A leucine, lying where a proline- and glycine-containing loop runs into a short helix, marked the site addressed on a glutamine amidotransferase domain-containing protein from Symbiobacterium thermophilum. The binder was an antibody Fv, with residues numbered sequentially along each chain. All structures and binding effects described here were computed, and none was measured.

Target sequence: MLAICHGMQMLNEILGGSLWPRIFPKAESQRHAQTAPPDQPWHPLRVLPGSLLAASLGTTETMVNSFHVQAVRRPGEGVQITGYSADGVVEAIECPAYPFVVGVQFHPERLLRTNSHMLNLFKAFVAAAAEHAEERCADAAACKN

Starting Fv: VH: EVQLQQSGAELVRPGALVKLSCKASGFPFTVSIDHWVKQRPEQGLELIGWISLFNGDQIYDPKFQDKASITADTSSNTAYLQLSSLTSEDTAVYYCARSYYTPMGYWGQGTTLTVSS VL: DIKMTQSPSSMSASLGESVTITCKASRDVFLGLSWYQQKPWKSPKTLIYYDSRLYDGVPSRFSGSGSGQDYSLTISSLESDDTATYYCLQELSSSSTFGSGTKLELK

This is the structural model for those sequences.
Amino acid sequence: MLAICHGMQMLNEILGGSLWPRIFPKAESQRHAQTAPPDQPWHPLRVLPGSLLAASLGTTETMVNSFHVQAVRRPGEGVQITGYSADGVVEAIECPAYPFVVGVQFHPERLLRTNSHMLNLFKAFVAAAAEHAEERCADAAACKN
Amino acid sequence: EVQLQQSGAELVRPGALVKLSCKASGFPFTVSIDHWVKQRPEQGLELIGWISLFNGDQIYDPKFQDKASITADTSSNTAYLQLSSLTSEDTAVYYCARSYYTPMGYWGQGTTLTVSS
Amino acid sequence: DIKMTQSPSSMSASLGESVTITCKASRDVFLGLSWYQQKPWKSPKTLIYYDSRLYDGVPSRFSGSGSGQDYSLTISSLESDDTATYYCLQELSSSSTFGSGTKLELK
């Protein structure tokens, strides 16, 4: 699973976590609702080392877009926070109980032309989805006997 | 069960080049990070650098940028550490460690490299 | 770029005691700090990651704490099997750094 923007927030809430109903930036550089087009980077992302996100991006730091006023407050059950903006707002989560569950607060699909790390993220998701489909087919065959 | 199997001990001469390997098994897929760690005799741990097994992107500690080259073969889930222009300072045990959700959660057995004339 | 100051360099303690090992970073390393145990002639083993999260299978008598620049590993109810060298690691910058290590002996 790759959960994007509101999808990440929903994943966290479904697992029992909470959201800040609104975040209030102290400066324009800390605004998470950008006024520039979505294909333009807005603020830094810091990714925790050893996360699936770090492995998928191939880096622990990059620039991302931002189009949100809510943010993860408390992680849900089995949710691990794995990315932040410079102001400490949660930008990524993961669920280690599954082979690949990554949530991101930014829109990587809008950065594909300007940030090669974002294409790598989608390639990792597609690879994980392909492996899951093969496992499901193999398990179904094994259960026949 | 995840296991990291490193290549065998190496005895090499100064000025030579060596390539060490670290093969992972038991991972559900190859989206992971391989780290290389050096430990000289009776010394502490030094991080050399790391590579994403998925896309081949790599980061080095500045001390090792001219000494080490980290590569990976994603299809075999294997990472490699190449060391060049070997000197006695390169005599050490070299560990690989793999991050999958957990930073360096899995460690190989180590490879002893001896550089001797 | 980030300097790690680990202390003490060595220590002795008795069975059942509690000990604390510290690491101080030259800059904030929020969630980028981990702790490792290495026994003689063995590979390192992960104890704590993301400042305070316990790695699977590690006894709960190991705990990590701290924030910002100051971090600690506490080992309560010491057992003879805890004789090892302990290392911290920060991995938040492009230049990751291990601490110099703390050799713990049970006496």
């Amino acid at each position: 699973m790759l959960a994007i923007c509101h999808g990440m927030q929903m994943l966290n809430e479904i697992l029992g976590g909470s959201l800040w109903p609104r975040i209030f930036p102290k400066a324009e550089s800390q605004r998470h609702a950008q006024t520039a087009p979505p294909d333009q980077p807005w603020h830094p992302l810091r990714v925790l080392p050893g996360s699936l996100l770090a492995a998928s991006l191939g880096t622990t730091e990059t620039m991302v877009n931002s189009f949100h006023v809510q943010a993860v407050r408390r992680p849900g059950e089995g949710v691990q926070i794995t990315g932040y903006s410079a102001d400490g707002v949660v930008e990524a989560i993961e669920c280690p109980a599954y082979p690949f569950v990554v949530g991101v607060q930014f829109h990587p699909e809008r950065l594909l032309r300007t940030n090669s790390h974002m294409l790598n993220l989608f390639k990792a998701f597609v690879a994980a989805a392909a492996e899951h489909a093969e496992e499901r087919c193999a398990d179904a065959a094994a259960c026949k006997n | 069960e995840v296991q990291l199997q490193q290549s065998g001990a190496e005895l090499v001469r100064p000025g030579a080049l060596v390539k060490l390997s670290c093969k992972a098994s038991g991972f559900p897929f190859t989206v992971s990070i391989d780290h290389w760690v050096k430990q000289r005799p009776e010394q502490g741990l030094e991080l050399i650098g790391w590579i994403s097994l998925f896309n081949g992107d790599q980061i080095y500690d500045p001390k090792f940028q001219d000494k080490a080259s980290i590569t990976a073969d994603t299809s075999s889930n294997t990472a490699y550490l190449q060391l060049s222009s070997l000197t006695s300072e390169d005599t050490a045990v070299y560990y690989c460690a793999r991050s999958y959700y957990t930073p360096m959660g899995y460690w190989g057995q180590g490879t002893t490299l001896t550089v001797s004339s | 770029d980030i300097k790690m100051t680990q202390s003490p360099s060595s220590m002795s303690a008795s069975l059942g005691e509690s000990v604390t090992i510290t690491c101080k970073a030259s800059r904030d390393v929020f969630l980028g700090l981990s702790w490792y145990q290495q026994k003689p002639w063995k590979s390192p083993k992960t104890l704590i990651y993301y400042d305070s999260r316990l790695y699977d299978g590690v006894p709960s008598r190991f705990s990590g704490s701290g924030s910002g620049q100051d971090y600690s590993l506490t080992i309560s109810s010491l057992e003879s099997d805890d004789t090892a060298t302990y290392y911290c690691l920060q991995e938040l910058s492009s230049s990751s750094t291990f601490g110099s290590g703390t050799k713990l002996e049970l006496k």

In the starting model, heavy-chain Y100 and Y101 met that leucine, target L52, and hydrogen-bonded to the target backbone nearby. Heavy-chain CDR-H1 and CDR-H2 covered the helical stretch from target A54 to S56, while the light chain lay across target L48, P49, Q80 and Y84. Each variant was made from, and compared with, the running best, initially the starting Fv.

The first variant, light-chain L to P at position 92, left predicted binding essentially unchanged. This CDR-L3 leucine had only grazed target R46, and proline grazed target P49 instead. One marginal contact had apparently replaced another, and the leucine was retained.

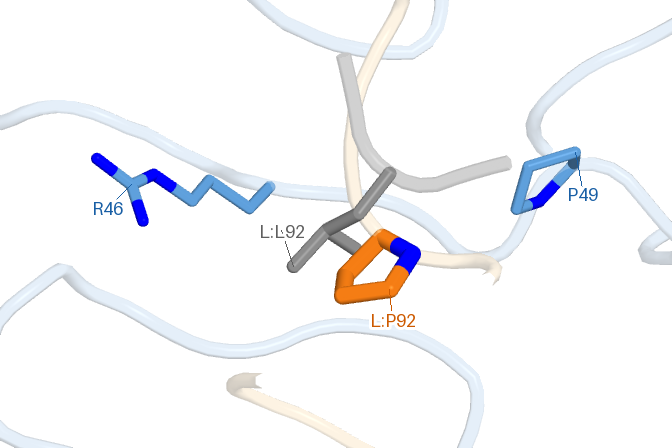
Light-chain L to P at position 92 near target R46 and P49, with the old side chain in gray, the new one in orange and target residues in blue. Dashes in these pictures mark polar contacts in a single prediction; the discussion ignores those that don't recur across predictions.

Heavy-chain F to M at position 54 greatly reduced predicted binding. The CDR-H2 phenylalanine had rested against target K123 and A124 on a second helix, whereas the variant could not be placed reliably on the target. Methionine is also hydrophobic, so the flat, rigid shape of the ring may have mattered.

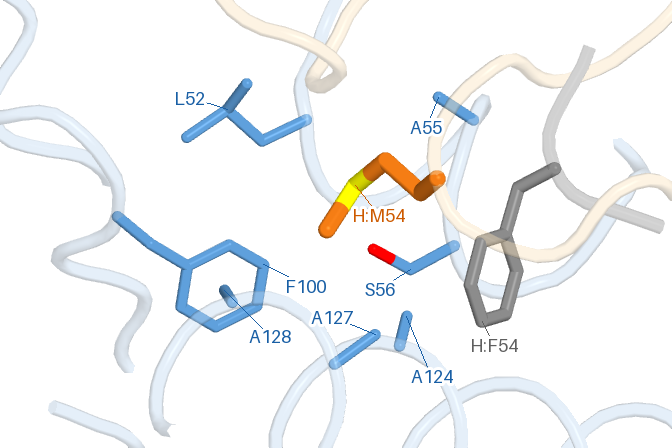
Heavy-chain F to M at position 54, with target residues including A124, A127 and A128.

With heavy-chain F to Y at position 54, the design came out far behind in the prediction. The contacts with target K123 and A124 again gave way to an uncertain placement. Tyrosine keeps the ring but adds a hydroxyl, which perhaps found no room or no polar partner there.

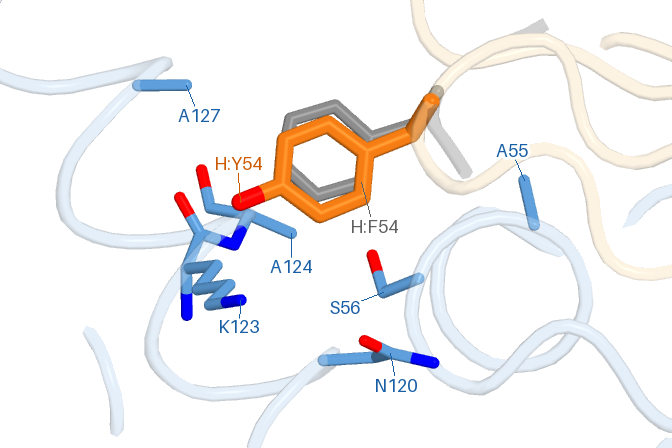
Heavy-chain F to Y at position 54, with target N120, K123, A124 and A127.

Heavy-chain D to S at position 57 improved predicted binding. Both side chains lay against target G58 from CDR-H2, so the contacts did not explain the gain. Possibly a small neutral residue sat more easily beside the glycine than a carboxylate, which is costly to withdraw from water. This variant became the running best.

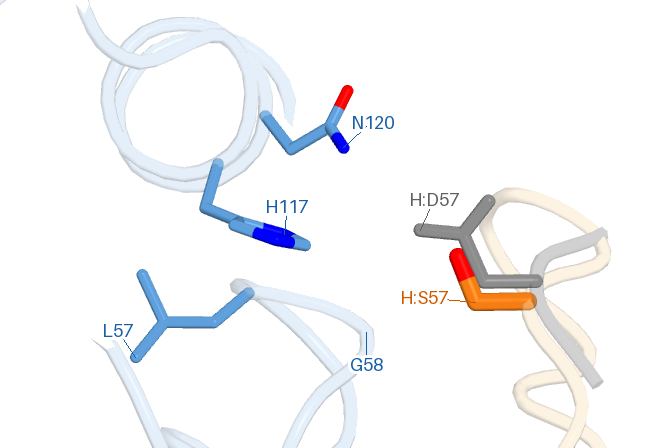
Heavy-chain D to S at position 57, with target L57, G58, H117 and N120.

On this background, heavy-chain F to Y at position 54 greatly reduced predicted binding. Phenylalanine here touched target A127 as well as K123 and A124, and tyrosine once more yielded no dependable complex. The repetition supported the inference that this alanine-rich surface suited an unsubstituted ring.

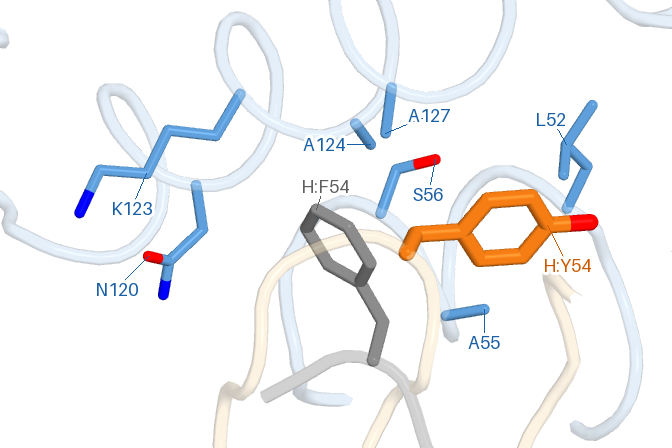
Heavy-chain F to Y at position 54, beside target residues including K123, A124 and A127.

Heavy-chain S to Y at position 32, combined with light-chain L to M at position 31, came out far behind in the prediction. The tyrosine in CDR-H1 only brushed target A55, as serine had, and the methionine in CDR-L1 kept target L48 but lost I81. Heavy-chain S52, S99 and Y100 also lost their packing with target A55, G50 and L52, respectively. The interface seemed to have loosened broadly, but neither mutation could be singled out.

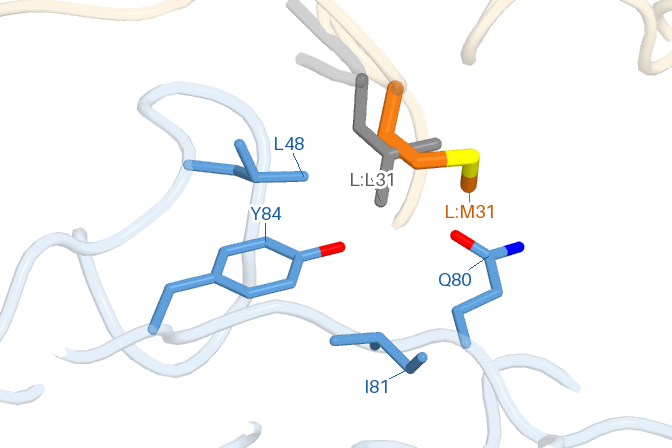
Light-chain L to M at position 31, with target L48, Q80, I81 and Y84.

Predicted binding was reduced by light-chain F to I at position 30. The CDR-L1 phenylalanine had lain against target Y84 and hydrogen-bonded to it through its own backbone, while isoleucine merely skimmed target R46. Light-chain L31 exchanged target I81 for R46, and heavy-chain Y101 gained a backbone hydrogen bond with target G50. These additions apparently did not make up for the lost aromatic pairing.

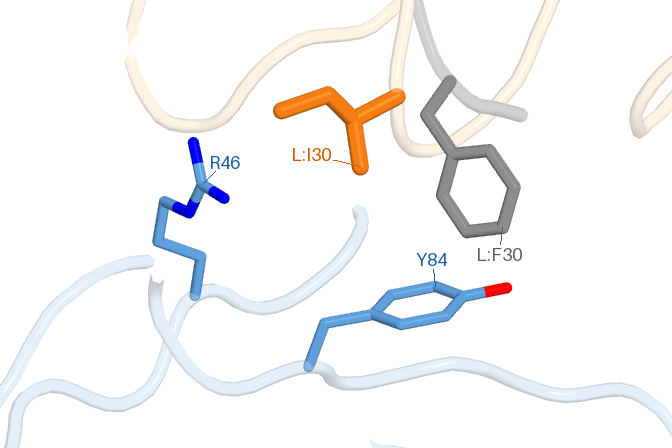
Light-chain F to I at position 30, with target R46 and Y84.

Pairing heavy-chain Y to T at position 100 with light-chain L to M at position 31 reduced predicted binding severely. The CDR-H3 tyrosine had contacted target L52 and bonded to the backbone of target P99, and the leucine had touched target L48 and I81. The variant had no trustworthy placement. Threonine was probably too short to do the tyrosine's work, although the methionine, present in both this and an earlier unfavorable pair, could also have contributed.

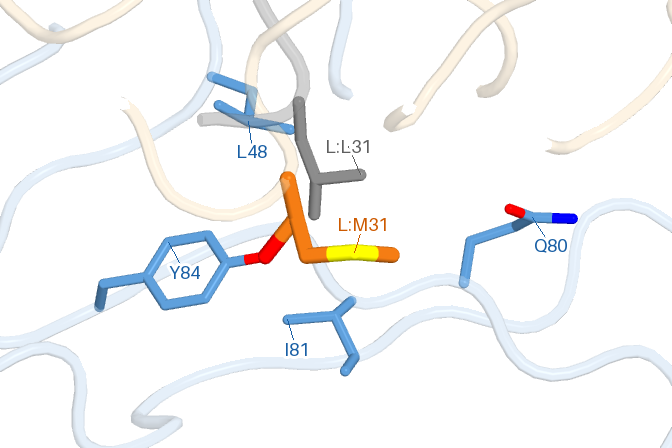
Light-chain L to M at position 31, shown against target L48, Q80, I81 and Y84.

Heavy-chain P to L at position 103 put the design far behind in the prediction. The CDR-H3 proline had made only glancing contact with target P49 and G50, yet with leucine the binding arrangement became uncertain. The contacts alone did not account for this. Proline restricts the backbone and may have held the neighboring tyrosines in position.

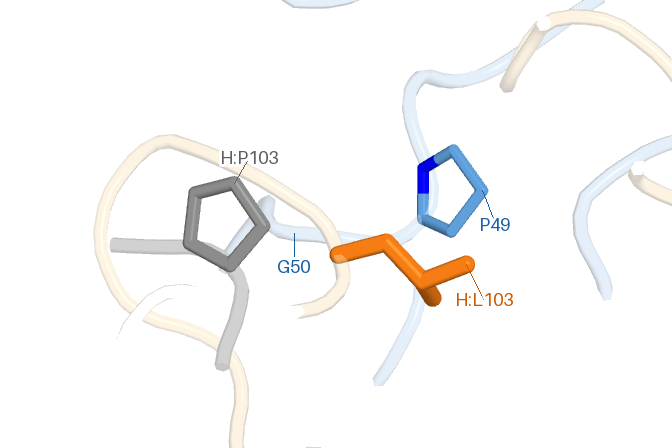
Heavy-chain P to L at position 103, with target P49 and G50.

Heavy-chain I to W at position 33, together with heavy-chain Y to I at position 101, greatly reduced predicted binding. I33 had lain against target A54 and A55. Y101 had nestled among target L52, E94, C95, P96 and P99, hydrogen-bonding to the backbone of target C95, Y98 and V101. No credible complex emerged for the variant. Isoleucine lacks a hydroxyl for such bonds, and tryptophan may have crowded the helix, but their effects were not separated.

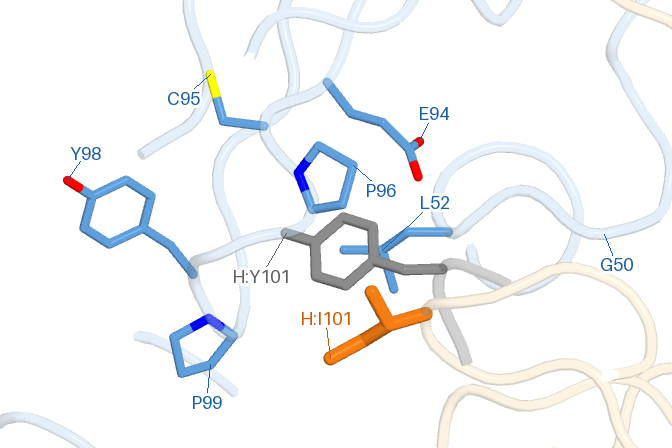
Heavy-chain Y to I at position 101, with target residues including L52, E94, C95, P96 and P99.

Heavy-chain Y to Q at position 100 reduced predicted binding. Glutamine scarcely reached target L52 and did not reproduce the bond to the P99 backbone. Although heavy-chain P103 settled against target G50, heavy-chain Y101 lost its contacts with target L52 and E94 and its bond to the C95 backbone. The ring at position 100 therefore seemed to support its neighbor as well as touch the target.

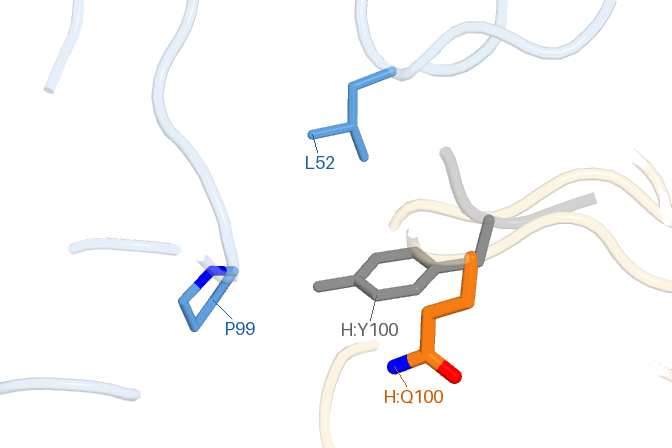
Heavy-chain Y to Q at position 100, with target L52 and P99.

A large reduction in predicted binding followed heavy-chain V to Q at position 31. The CDR-H1 valine had fitted against target L52, A55, S56 and A124, whereas the glutamine variant could not be positioned with confidence. A polar amide was probably a poor match for this mostly nonpolar patch between helices.

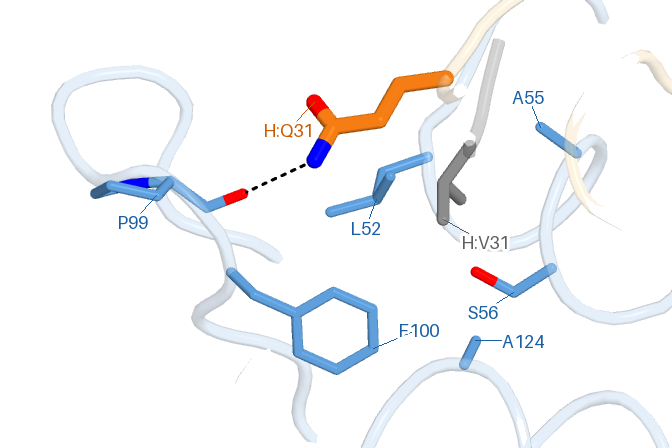
Heavy-chain V to Q at position 31, with target residues including L52, A55, S56 and A124.

The variant with heavy-chain N to W at position 55 came out far behind in the prediction. Asparagine in CDR-H2 had hydrogen-bonded to the backbone of target S56 and touched target N120; with tryptophan, the modelled complex was unreliable. A compact amide can satisfy exposed backbone groups near the end of a helix, where an indole was probably too bulky.

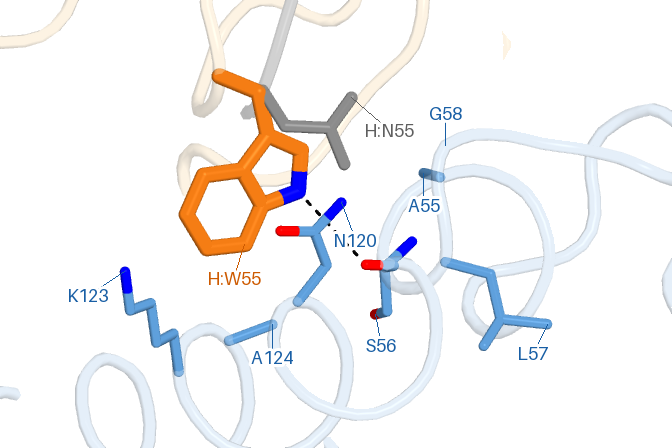
Heavy-chain N to W at position 55, with target residues including S56, G58 and N120.

With light-chain L to Y at position 92, predicted binding was improved. Both residues contacted target R46, but an aromatic face can pair favorably with arginine, which may have helped. The surroundings also shifted. Light-chain F30 gave up packing with target Y84 and gained a bond from its backbone to R46, light-chain L31 moved from target I81 to Y84, and light-chain Y50 gained target P49. Heavy-chain W50 lost target T60. The tyrosine joined heavy-chain S57 in the running best.

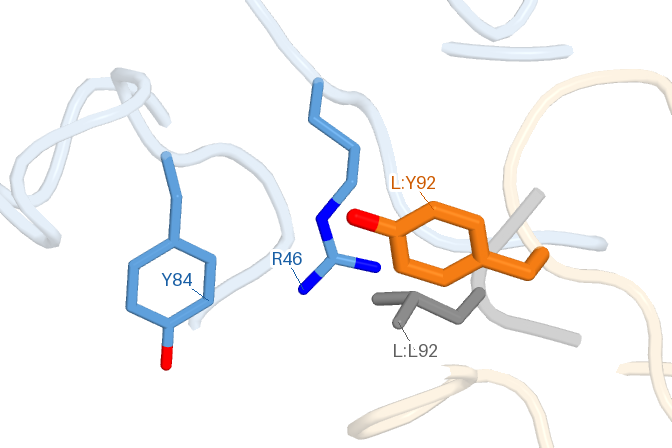
Light-chain L to Y at position 92, with target R46 and Y84.

Heavy-chain V to I at position 31, combined with heavy-chain I to L at position 33, came out ahead in the prediction. I31 kept target L52 and A55, lost S56 and reached F100 and A124. L33 added target G50 to the existing contacts with A54 and A55. Heavy-chain F29 gained target P99, while light-chain S94 lost a backbone bond to target T60. Modest reshaping of nonpolar side chains plausibly filled the surface better, although neither mutation was tested alone. Both were carried forward.

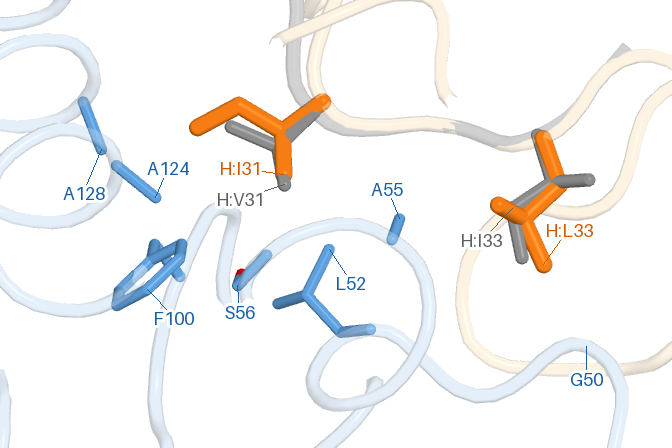
Heavy-chain V to I at position 31 and I to L at position 33, with target residues including G50, L52, A55, F100 and A124.

Heavy-chain F to S at position 29, with heavy-chain Y to Q at position 100, greatly reduced predicted binding. Serine in CDR-H1 traded the ring's contact with target P99 for a hydrogen bond to target E131, and glutamine kept no stable hold on target L52 or P99. Heavy-chain L33 and S52 lost packing with target G50 and A55, respectively, and heavy-chain W50 shifted from target G58 to T60. The glutamine had already been unfavorable alone, so the serine's share remained uncertain.

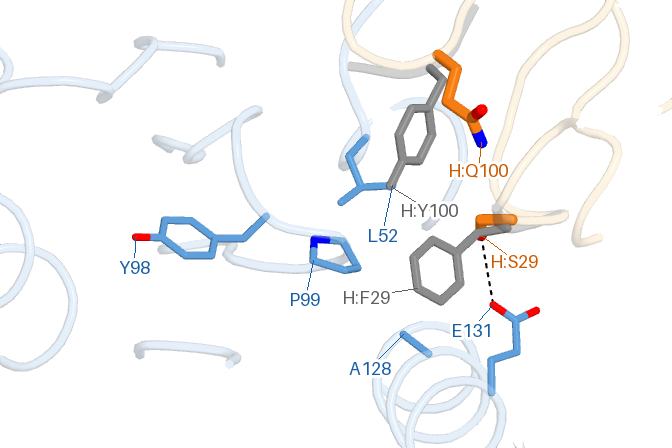
Heavy-chain F to S at position 29 and Y to Q at position 100, with target residues including L52, P99 and E131.

Heavy-chain L to V at position 33 came out behind in the prediction. Leucine had spanned target G50, A54 and A55, but valine reached only A55. Light-chain R53 gained target Q80, while hydrogen bonds from heavy-chain N55 to the target A55 backbone and from the light-chain S93 backbone to target T60 disappeared. Valine was probably too short for this surface, and leucine was kept.

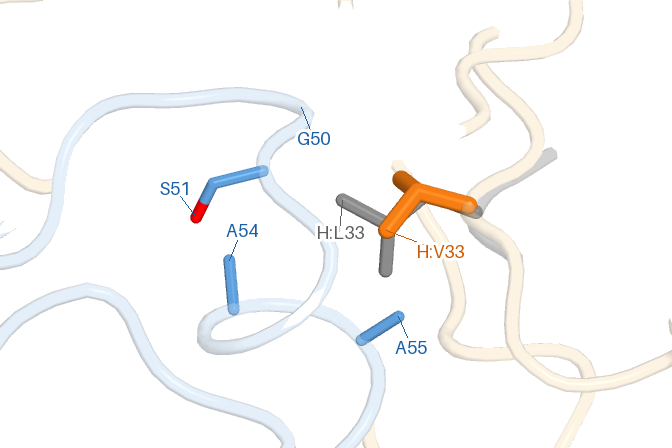
Heavy-chain L to V at position 33, with target G50, S51, A54 and A55.

The best design overall thus carried heavy-chain I31, L33 and S57 and light-chain Y92. It came out far ahead of the starting Fv in the prediction, with a confidently modelled interface.

Final Fv: VH: EVQLQQSGAELVRPGALVKLSCKASGFPFTISLDHWVKQRPEQGLELIGWISLFNGSQIYDPKFQDKASITADTSSNTAYLQLSSLTSEDTAVYYCARSYYTPMGYWGQGTTLTVSS VL: DIKMTQSPSSMSASLGESVTITCKASRDVFLGLSWYQQKPWKSPKTLIYYDSRLYDGVPSRFSGSGSGQDYSLTISSLESDDTATYYCLQEYSSSSTFGSGTKLELK

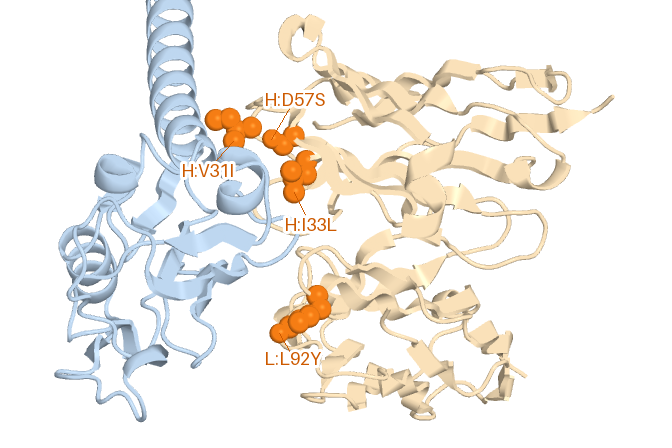
The final complex, with the target in pale blue, the binder in pale orange and side chains that differ from the start as orange spheres.

Taken together, the predictions favored tyrosines at heavy-chain positions 100 and 101, with their rings against target L52 and hydrogen bonds to the target backbone around P99, and with proline retained at heavy-chain position 103. The nonpolar surface around target A54, A55 and F100 was best served by medium-sized aliphatic residues, I and L at heavy-chain positions 31 and 33. In CDR-H2, the preferred residues were phenylalanine at 54 against target K123, A124 and A127, asparagine at 55 bonding to the helix backbone, and small, neutral serine at 57 beside target G58. Near target R46 and Y84, the models favored aromatic residues at light-chain positions 30 and 92. They argued against removing the CDR-H3 rings, placing an amide at heavy-chain position 31, shortening position 33, enlarging position 55, or replacing F54 even with a close chemical relative.